Changing a nanobody against a Paenibacillus receiver domain

The starting design is a nanobody that sits against its target using both its CDR loops and the flat framework face beside them. The target is a cyclic-phosphate processing receiver domain-containing protein from Paenibacillus. All structures and outcomes here come from computation, and none has been measured.

Target: MIHVYLDDFRHCPEGFVLAKNAEECKLLIDLEDIDILSLDFDLGWNEPTGYEVVQHLIQTARFPRCIYLHTSSMYGRQQMYDALRQVLPATYELYARPMNRDELEKLAKRKKAKEEHYE

Starting nanobody: QVQLVESGGGLVQPGGSLRLSCAASRSIAGANEVGWYRQAPGKERESVASHASSGTLLYADSVKGRFTISRDNAKNTVYLQMNSLKPEDTAVYYCTTFVPTTAWRSWGQGTQVTVSS

Co-folded model of the target and the binder:
């Protein structure tokens, strides 16, 4: 499983695969098993918004177990949340906020512990 | 698809006011959101004000109480009244619309606002 971070500007957190636009993110959704997906809304000037990724998730039903909406777009965050909330299974997590420091640290520690186990 | 043209930018002293206008080439009544973004050099674009089709108004904390978004559907025009301007408000201001069915924003070319003491 991988974790995916959709953003055209911000630093990609440790333990995440960066998708710089909606097309790259949709390809990862199609080809990989994603545990955590963290979405921005506003991407490049000549790019679709992160809402295109939301539409893709709905159309394919390939839902990550945990979705964060880390965008600073007030309107975009609400639109993505409302669309996903209507279709996500009850056991799936949806947060209208970025991951906080504690959540990111736990993810980094789990990856480090996993690497030490195999080495 | 829709063309957006901003006007009303310029140089203003701190504490001054400007009114930005955004003329749309087609009706904006069907847009789920119209809004204003700004981008200062070397910074990420940020949402400043948003006017949803529901009537909900949203403002960035940094401009709340100083800026007012409005729209005139008869004129296909969106406005941003900017009062009590600060040097930190210096940026290129962009008008935008969003339609969920395409998942795209339409953007204007931008108008420069400079607040200089």
């Amino acid at each position: 499983m991988i974790h995916v971070y959709l953003d055209d500007f911000r630093h990609c957190p440790e333990g995440f695969v960066l998708a710089k636009n909606a097309e790259e993110c949709k390809l990862l959704i199609d080809l990989e098993d994603i545990d955590i997906l963290s979405l921005d809304f506003d991407l490049g000037w000549n790019e679709p918004t992160g809402y295109e990724v939301v539409q893709h998730l709905i159309q394919t039903a390939r839902f990550p177990r945990c979705i964060y909406l880390h965008t600073s777009s007030m309107y975009g965050r609400q639109q993505m949340y409302d669309a996903l909330r209507q279709v996500l299974p009850a056991t799936y997590e949806l947060y209208a906020r970025p991951m906080n420091r504690d959540e990111l640290e736990k993810l980094a520690k789990r990856k480090k512990a996993k690497e030490e186990h195999y080495e | 698809q829709v063309q957006l043209v901003e006007s009303g930018g310029g140089l203003v002293q701190p504490g001054g006011s400007l009114r930005l206008s955004c003329a749309a080439s087609r009706s904006i009544a069907g847009a789920n959101e119209v809004g204003w973004y700004r981008q200062a050099p070397g910074k990420e674009r940020e949402s400043v004000a948003s006017h949803a089709s529901s009537g909900t108004l949203l403002y960035a904390d940094s401009v709340k109480g100083r800026f007012t978004i409005s729209r005139d559907n008869a004129k296909n025009t969106v406005y941003l009244q900017m009062n009590s301007l600060k040097p930190e408000d210096t940026a290129v201001y962009y008008c935008t619309t969003f339609v969920p069915t395409t998942a795209w924003r339409s953007w204007g070319q931008g108008t420069q606002v400079t607040v200089s003491s």

Residues are numbered sequentially along each chain, not by an antibody scheme. The binder's CDR3 lies along the target loop from Phe41 to Thr49 and reaches the helix carrying Tyr51, Glu52 and Gln55. CDR1 and CDR2 gather around target Tyr75, on another helix. In the framework, Tyr37 hydrogen-bonds to target Asp42 and Ser73, Glu44 pairs with target Arg10, and Arg45, Tyr94 and Trp107 surround target Trp45.

Each mutant is made from the best design so far, the incumbent, and compared with it.

The first mutant, p.Ser50Gly, is predicted to be strongly deleterious. Ser50, in CDR2, only grazes target Tyr75, yet with glycine the complex cannot be modelled reliably. So faint a contact does not explain this, though glycine may loosen the binder's own structure.

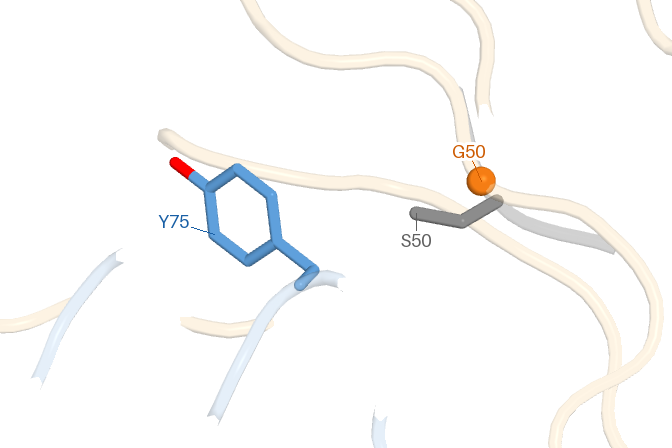
The p.Ser50Gly change beside target Tyr75, with the old side chain in gray, the new one in orange and target residues in blue. Each close-up shows one of several predicted models, with close polar atoms joined by dashes; the description keeps to bonds found in a majority of the models.

The CDR3 change p.Thr101Ala is expected to enhance affinity, and becomes the incumbent. Threonine and alanine both just brush target Gln55, so the contacts offer no clear reason. Removing a branched side chain may help the loop settle.

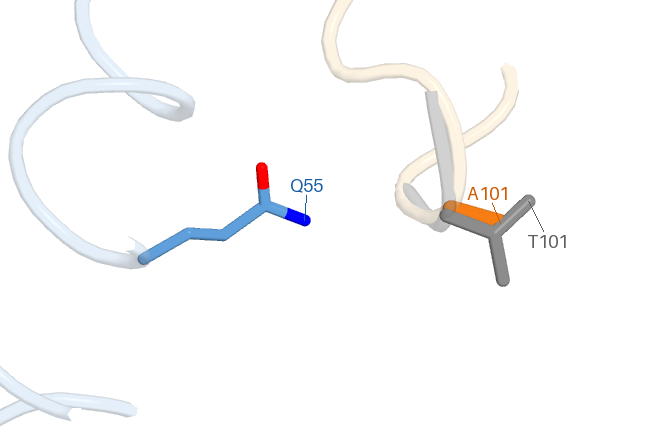
The p.Thr101Ala change next to target Gln55.

With p.Phe98Lys, predicted affinity falls sharply. Phe98 of CDR3 nestles among target Phe41, Thr49, Tyr51 and Tyr75, and the lysine mutant has no dependable placement. A flexible, charged chain is probably a poor substitute for a ring in this largely aromatic hollow.

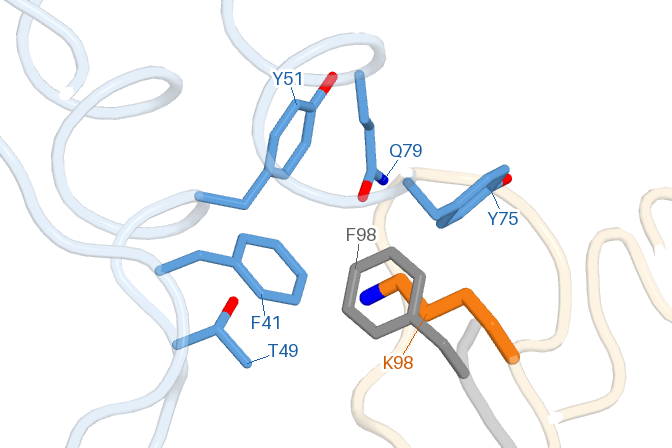
The p.Phe98Lys change among target Phe41, Thr49, Tyr51, Tyr75 and Gln79.

Further along CDR3, p.Trp104Val is predicted to be highly deleterious. The tryptophan rests against target Asn46, Glu47 and Pro48, while valine leaves the binding mode uncertain. It may simply be too short to reach across this loop.

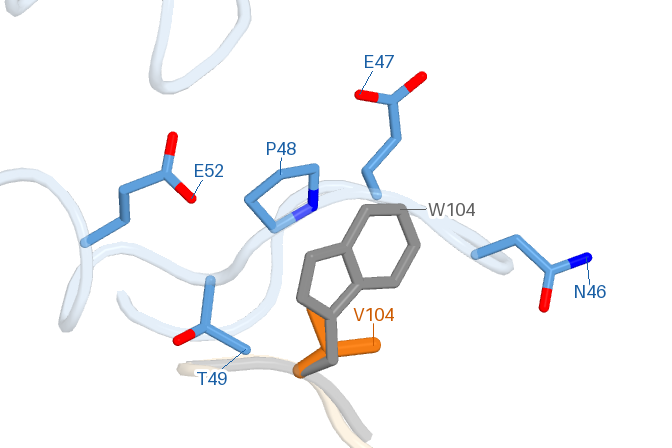
The p.Trp104Val change with target Asn46, Glu47, Pro48, Thr49 and Glu52.

The mutant p.Pro100Met is predicted to be beneficial and takes over as incumbent. Pro100 in CDR3 touches target Tyr51, and its backbone hydrogen-bonds to Gln55. Methionine keeps both interactions and extends to target Gln79. The gain could come from more nonpolar surface, or from freeing the backbone of proline's ring.

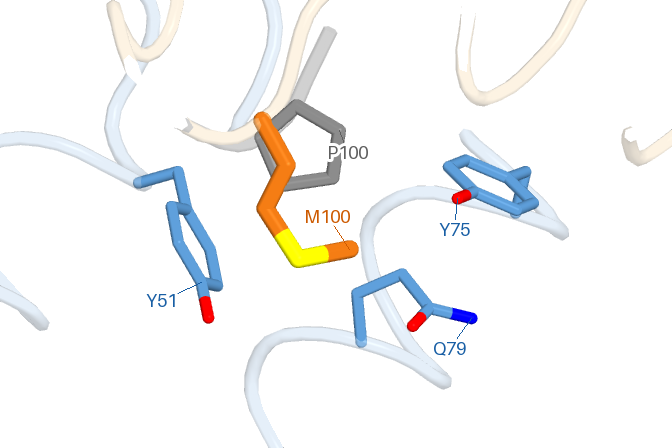
The p.Pro100Met change near target Tyr51, Tyr75 and Gln79.

Combining p.Phe98Ile + p.Met100Tyr + p.Arg105Thr is expected to reduce affinity greatly. The mutant gives up the ring in the aromatic hollow, puts a bulky ring where methionine met target Tyr51 and Gln79, and removes the salt bridge from CDR3's Arg105 to target Asp42. No trustworthy complex emerges, and the blame cannot be divided.

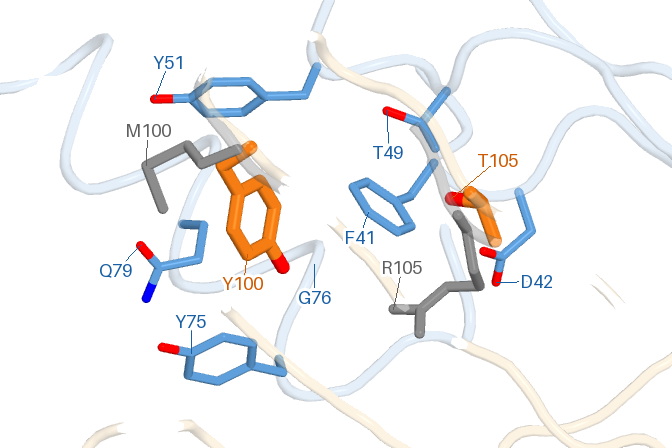
The p.Met100Tyr and p.Arg105Thr changes, with target residues including Asp42, Tyr51 and Gln79.

A large loss of affinity is predicted for p.Ala103Leu. Ala103 holds CDR3 against target Thr49 through backbone hydrogen bonding and lies against Tyr51 and Glu52. Leucine adds contact with target Gln55 but keeps only part of that bonding. Elsewhere, binder Glu44 moves against target Arg10, while Phe98 loses target Tyr51, Met100 loses its bond to Gln55, and Arg45 loses its bond to the Leu43 backbone. The larger side chain seems to pry the interface out of alignment.

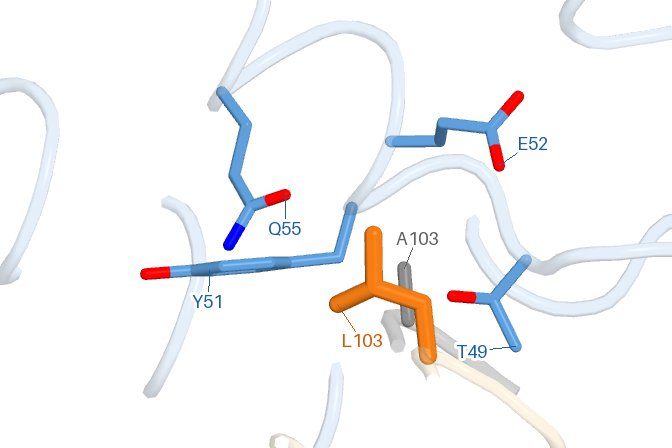
The p.Ala103Leu change among target Thr49, Tyr51, Glu52 and Gln55.

The mutant p.Asn32Phe + p.Ala101Asn + p.Arg105Phe is predicted to be severely deleterious. In the incumbent, CDR1's Asn32 skims target Tyr75, Ala101 skims Gln55, and Arg105 pairs with Asp42. The mutant cannot be positioned with confidence. Added bulk and the missing charge are both plausible causes.

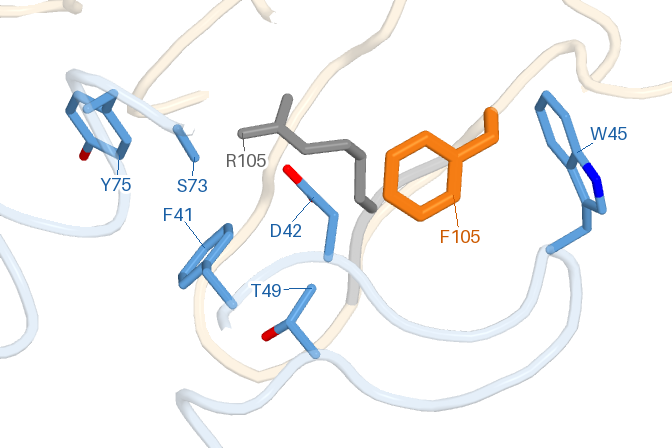
The p.Arg105Phe change, laid onto the earlier design's pose, with target Phe41, Asp42, Trp45, Thr49, Ser73 and Tyr75.

In CDR2, p.Ala52Met is expected to reduce affinity. Both residues lie against target Tyr75, so the longer chain finds no new partner. The space beside that ring may suit a methyl group better.

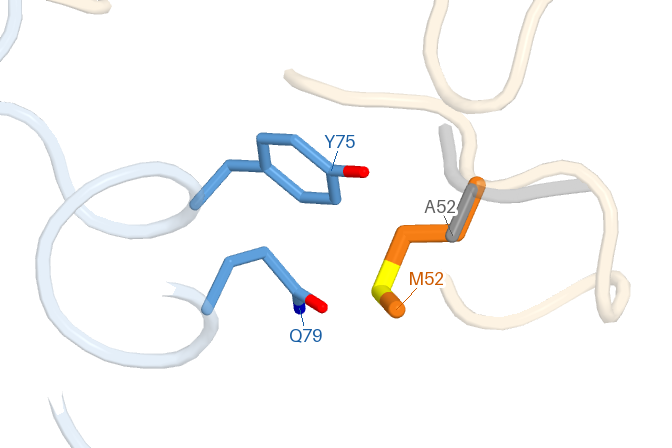
The p.Ala52Met change near target Tyr75 and Gln79.

On its own, p.Arg105Val is predicted to be deleterious. Valine touches target Phe41 and Thr49 but cannot form the salt bridge to Asp42, and binder Arg45 also loses its hydrogen bond to the target's Leu43 backbone. Nonpolar contact apparently does not make up for leaving the aspartate without its charged partner.

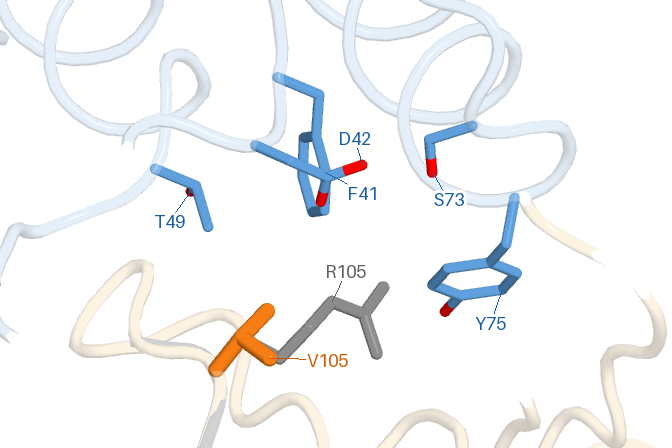
The p.Arg105Val change with target Phe41, Asp42, Thr49, Ser73 and Tyr75.

Predicted affinity drops with p.Glu33Gln. This CDR1 residue leans on target Tyr75 before and after, so the contacts leave the result unexplained. Since the two side chains have nearly the same shape, charge or hydrogen bonding may matter.

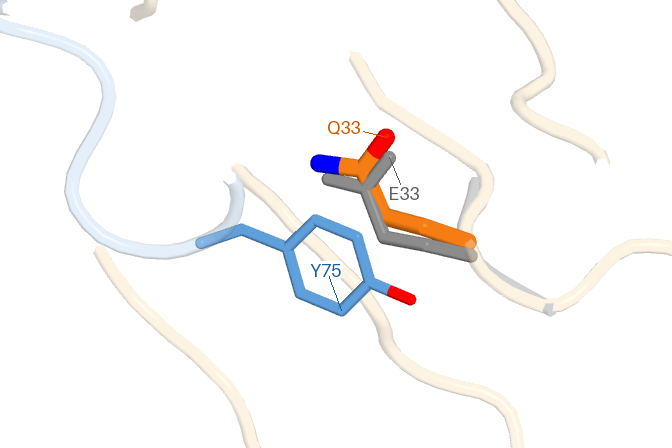
The p.Glu33Gln change beside target Tyr75.

Together, p.Glu33Leu + p.Trp104Tyr + p.Arg105Ile are expected to reduce affinity substantially. They replace the acid beside target Tyr75, shrink the ring on the Asn46 to Pro48 loop and remove the partner of Asp42. The resulting complex is too uncertain to read. Single changes at all these positions have scored as losses, so none can be singled out here.

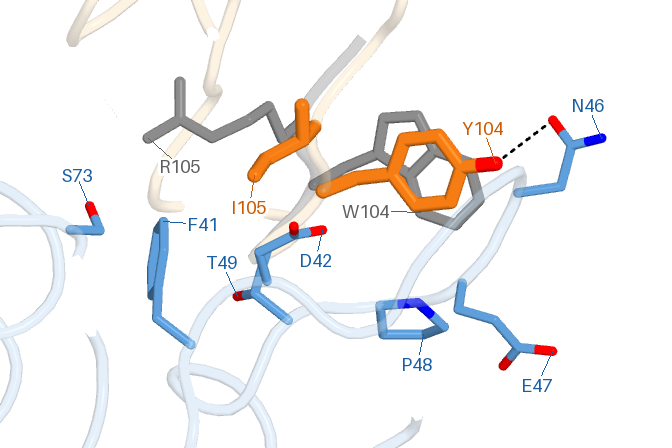
The p.Trp104Tyr and p.Arg105Ile changes, with target residues including Asp42, Asn46, Glu47 and Pro48.

The combination p.Ser54Asp + p.Met100Leu + p.Trp104Arg is predicted to be beneficial, making it the new incumbent. Position 54 in CDR2 has no lasting contact with the target as either residue. Leu100 keeps methionine's contacts with target Tyr51, Gln55 and Gln79. Arg104 gives up contact with target Glu47, stays against Pro48 and gains a hydrogen bond to the Asn46 backbone. Arginine has the reach that valine lacks, and a polar tip suited to an exposed backbone, but this mutant cannot show which change helps.

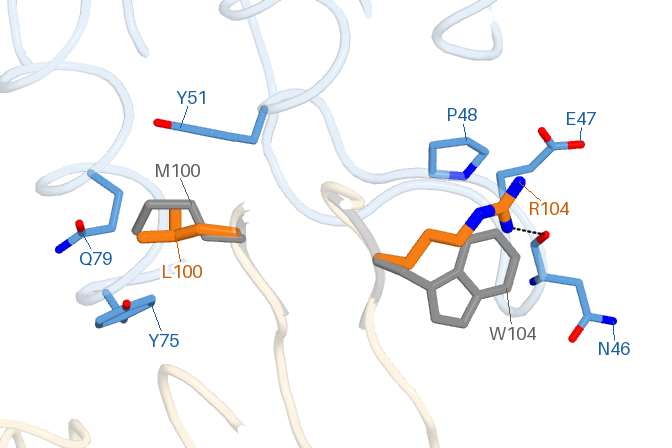
The p.Met100Leu and p.Trp104Arg changes with target Asn46, Glu47, Pro48, Tyr51, Tyr75 and Gln79.

The swap p.Leu100Ile is predicted to be neutral, so leucine stays. Isoleucine retains target Tyr51 and the backbone bond to Gln55 but no longer reaches Gln79. That suggests the Gln79 contact is dispensable.

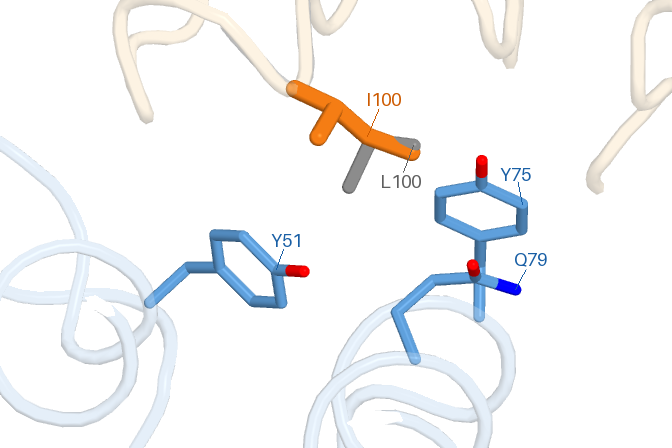
The p.Leu100Ile change near target Tyr51, Tyr75 and Gln79.

For p.Asn32Leu + p.Glu33Asn + p.Leu100Gln, the prediction is strongly deleterious. The CDR1 changes alter the residues beside target Tyr75, while glutamine puts a polar group where leucine met Tyr51 and Gln79. No reliable arrangement is found, and either region could be responsible.

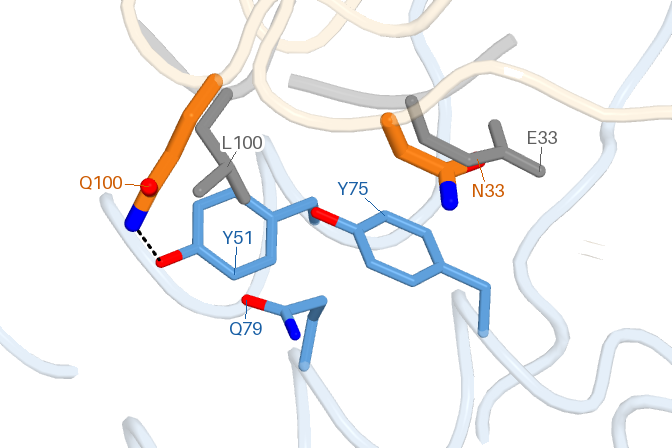
The p.Leu100Gln and p.Glu33Asn changes with target Tyr51, Tyr75 and Gln79.

The reversion p.Leu100Met is expected to leave affinity about the same, and the incumbent stands. Methionine makes the same contacts as leucine with target Tyr51, Gln55 and Gln79. The earlier combined gain therefore probably comes from Asp54, Arg104 or both.

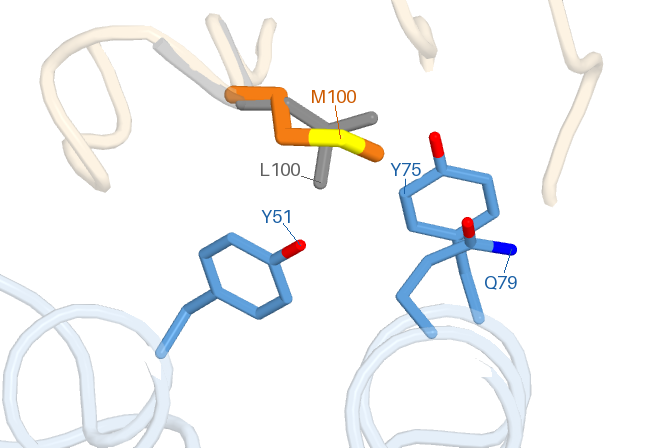
The p.Leu100Met change near target Tyr51, Tyr75 and Gln79.

The best design overall carries p.Ser54Asp + p.Pro100Leu + p.Thr101Ala + p.Trp104Arg. It is predicted to bind far better than the start, with a confidently modelled interface in which the backbone of Ala101 also hydrogen-bonds to target Gln55.

Final nanobody: QVQLVESGGGLVQPGGSLRLSCAASRSIAGANEVGWYRQAPGKERESVASHASDGTLLYADSVKGRFTISRDNAKNTVYLQMNSLKPEDTAVYYCTTFVLATARRSWGQGTQVTVSS

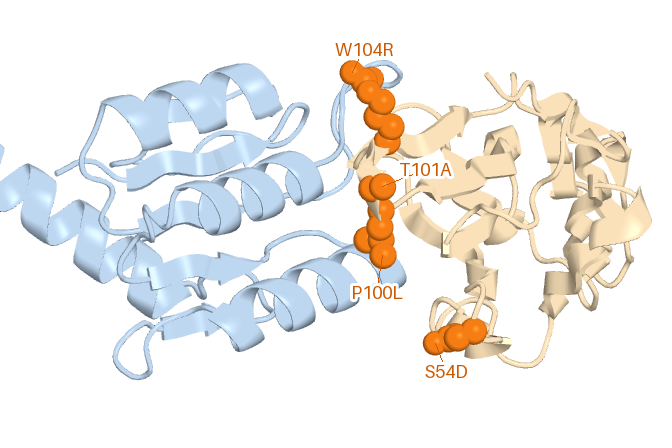
The whole final complex, with the target in pale blue, the binder in pale orange and the side chains that differ from the start as orange spheres.

For this target, the predictions favor a CDR3 with phenylalanine at 98 to fill the aromatic hollow, arginine at 105 to pair with target Asp42, and a small residue at 103 so the backbone can meet target Thr49. Position 100 suits a medium nonpolar side chain against target Tyr51, with leucine, isoleucine and methionine about equal, and 101 prefers alanine to threonine. Position 104 appears to need reach toward target Asn46 and Pro48, supplied by tryptophan or by arginine, the latter tested only alongside Asp54.

Around target Tyr75, the predictions favor keeping the binder's Glu33, Ser50 and Ala52. The framework contacts with target Arg10, Asp42, Trp45 and Ser73 persist in the final design, though the residues making them were never varied. The changes to avoid are lysine at 98, added bulk at 52 or 103, glycine at 50, a short side chain at 104, and loss of the charge at 33 or 105.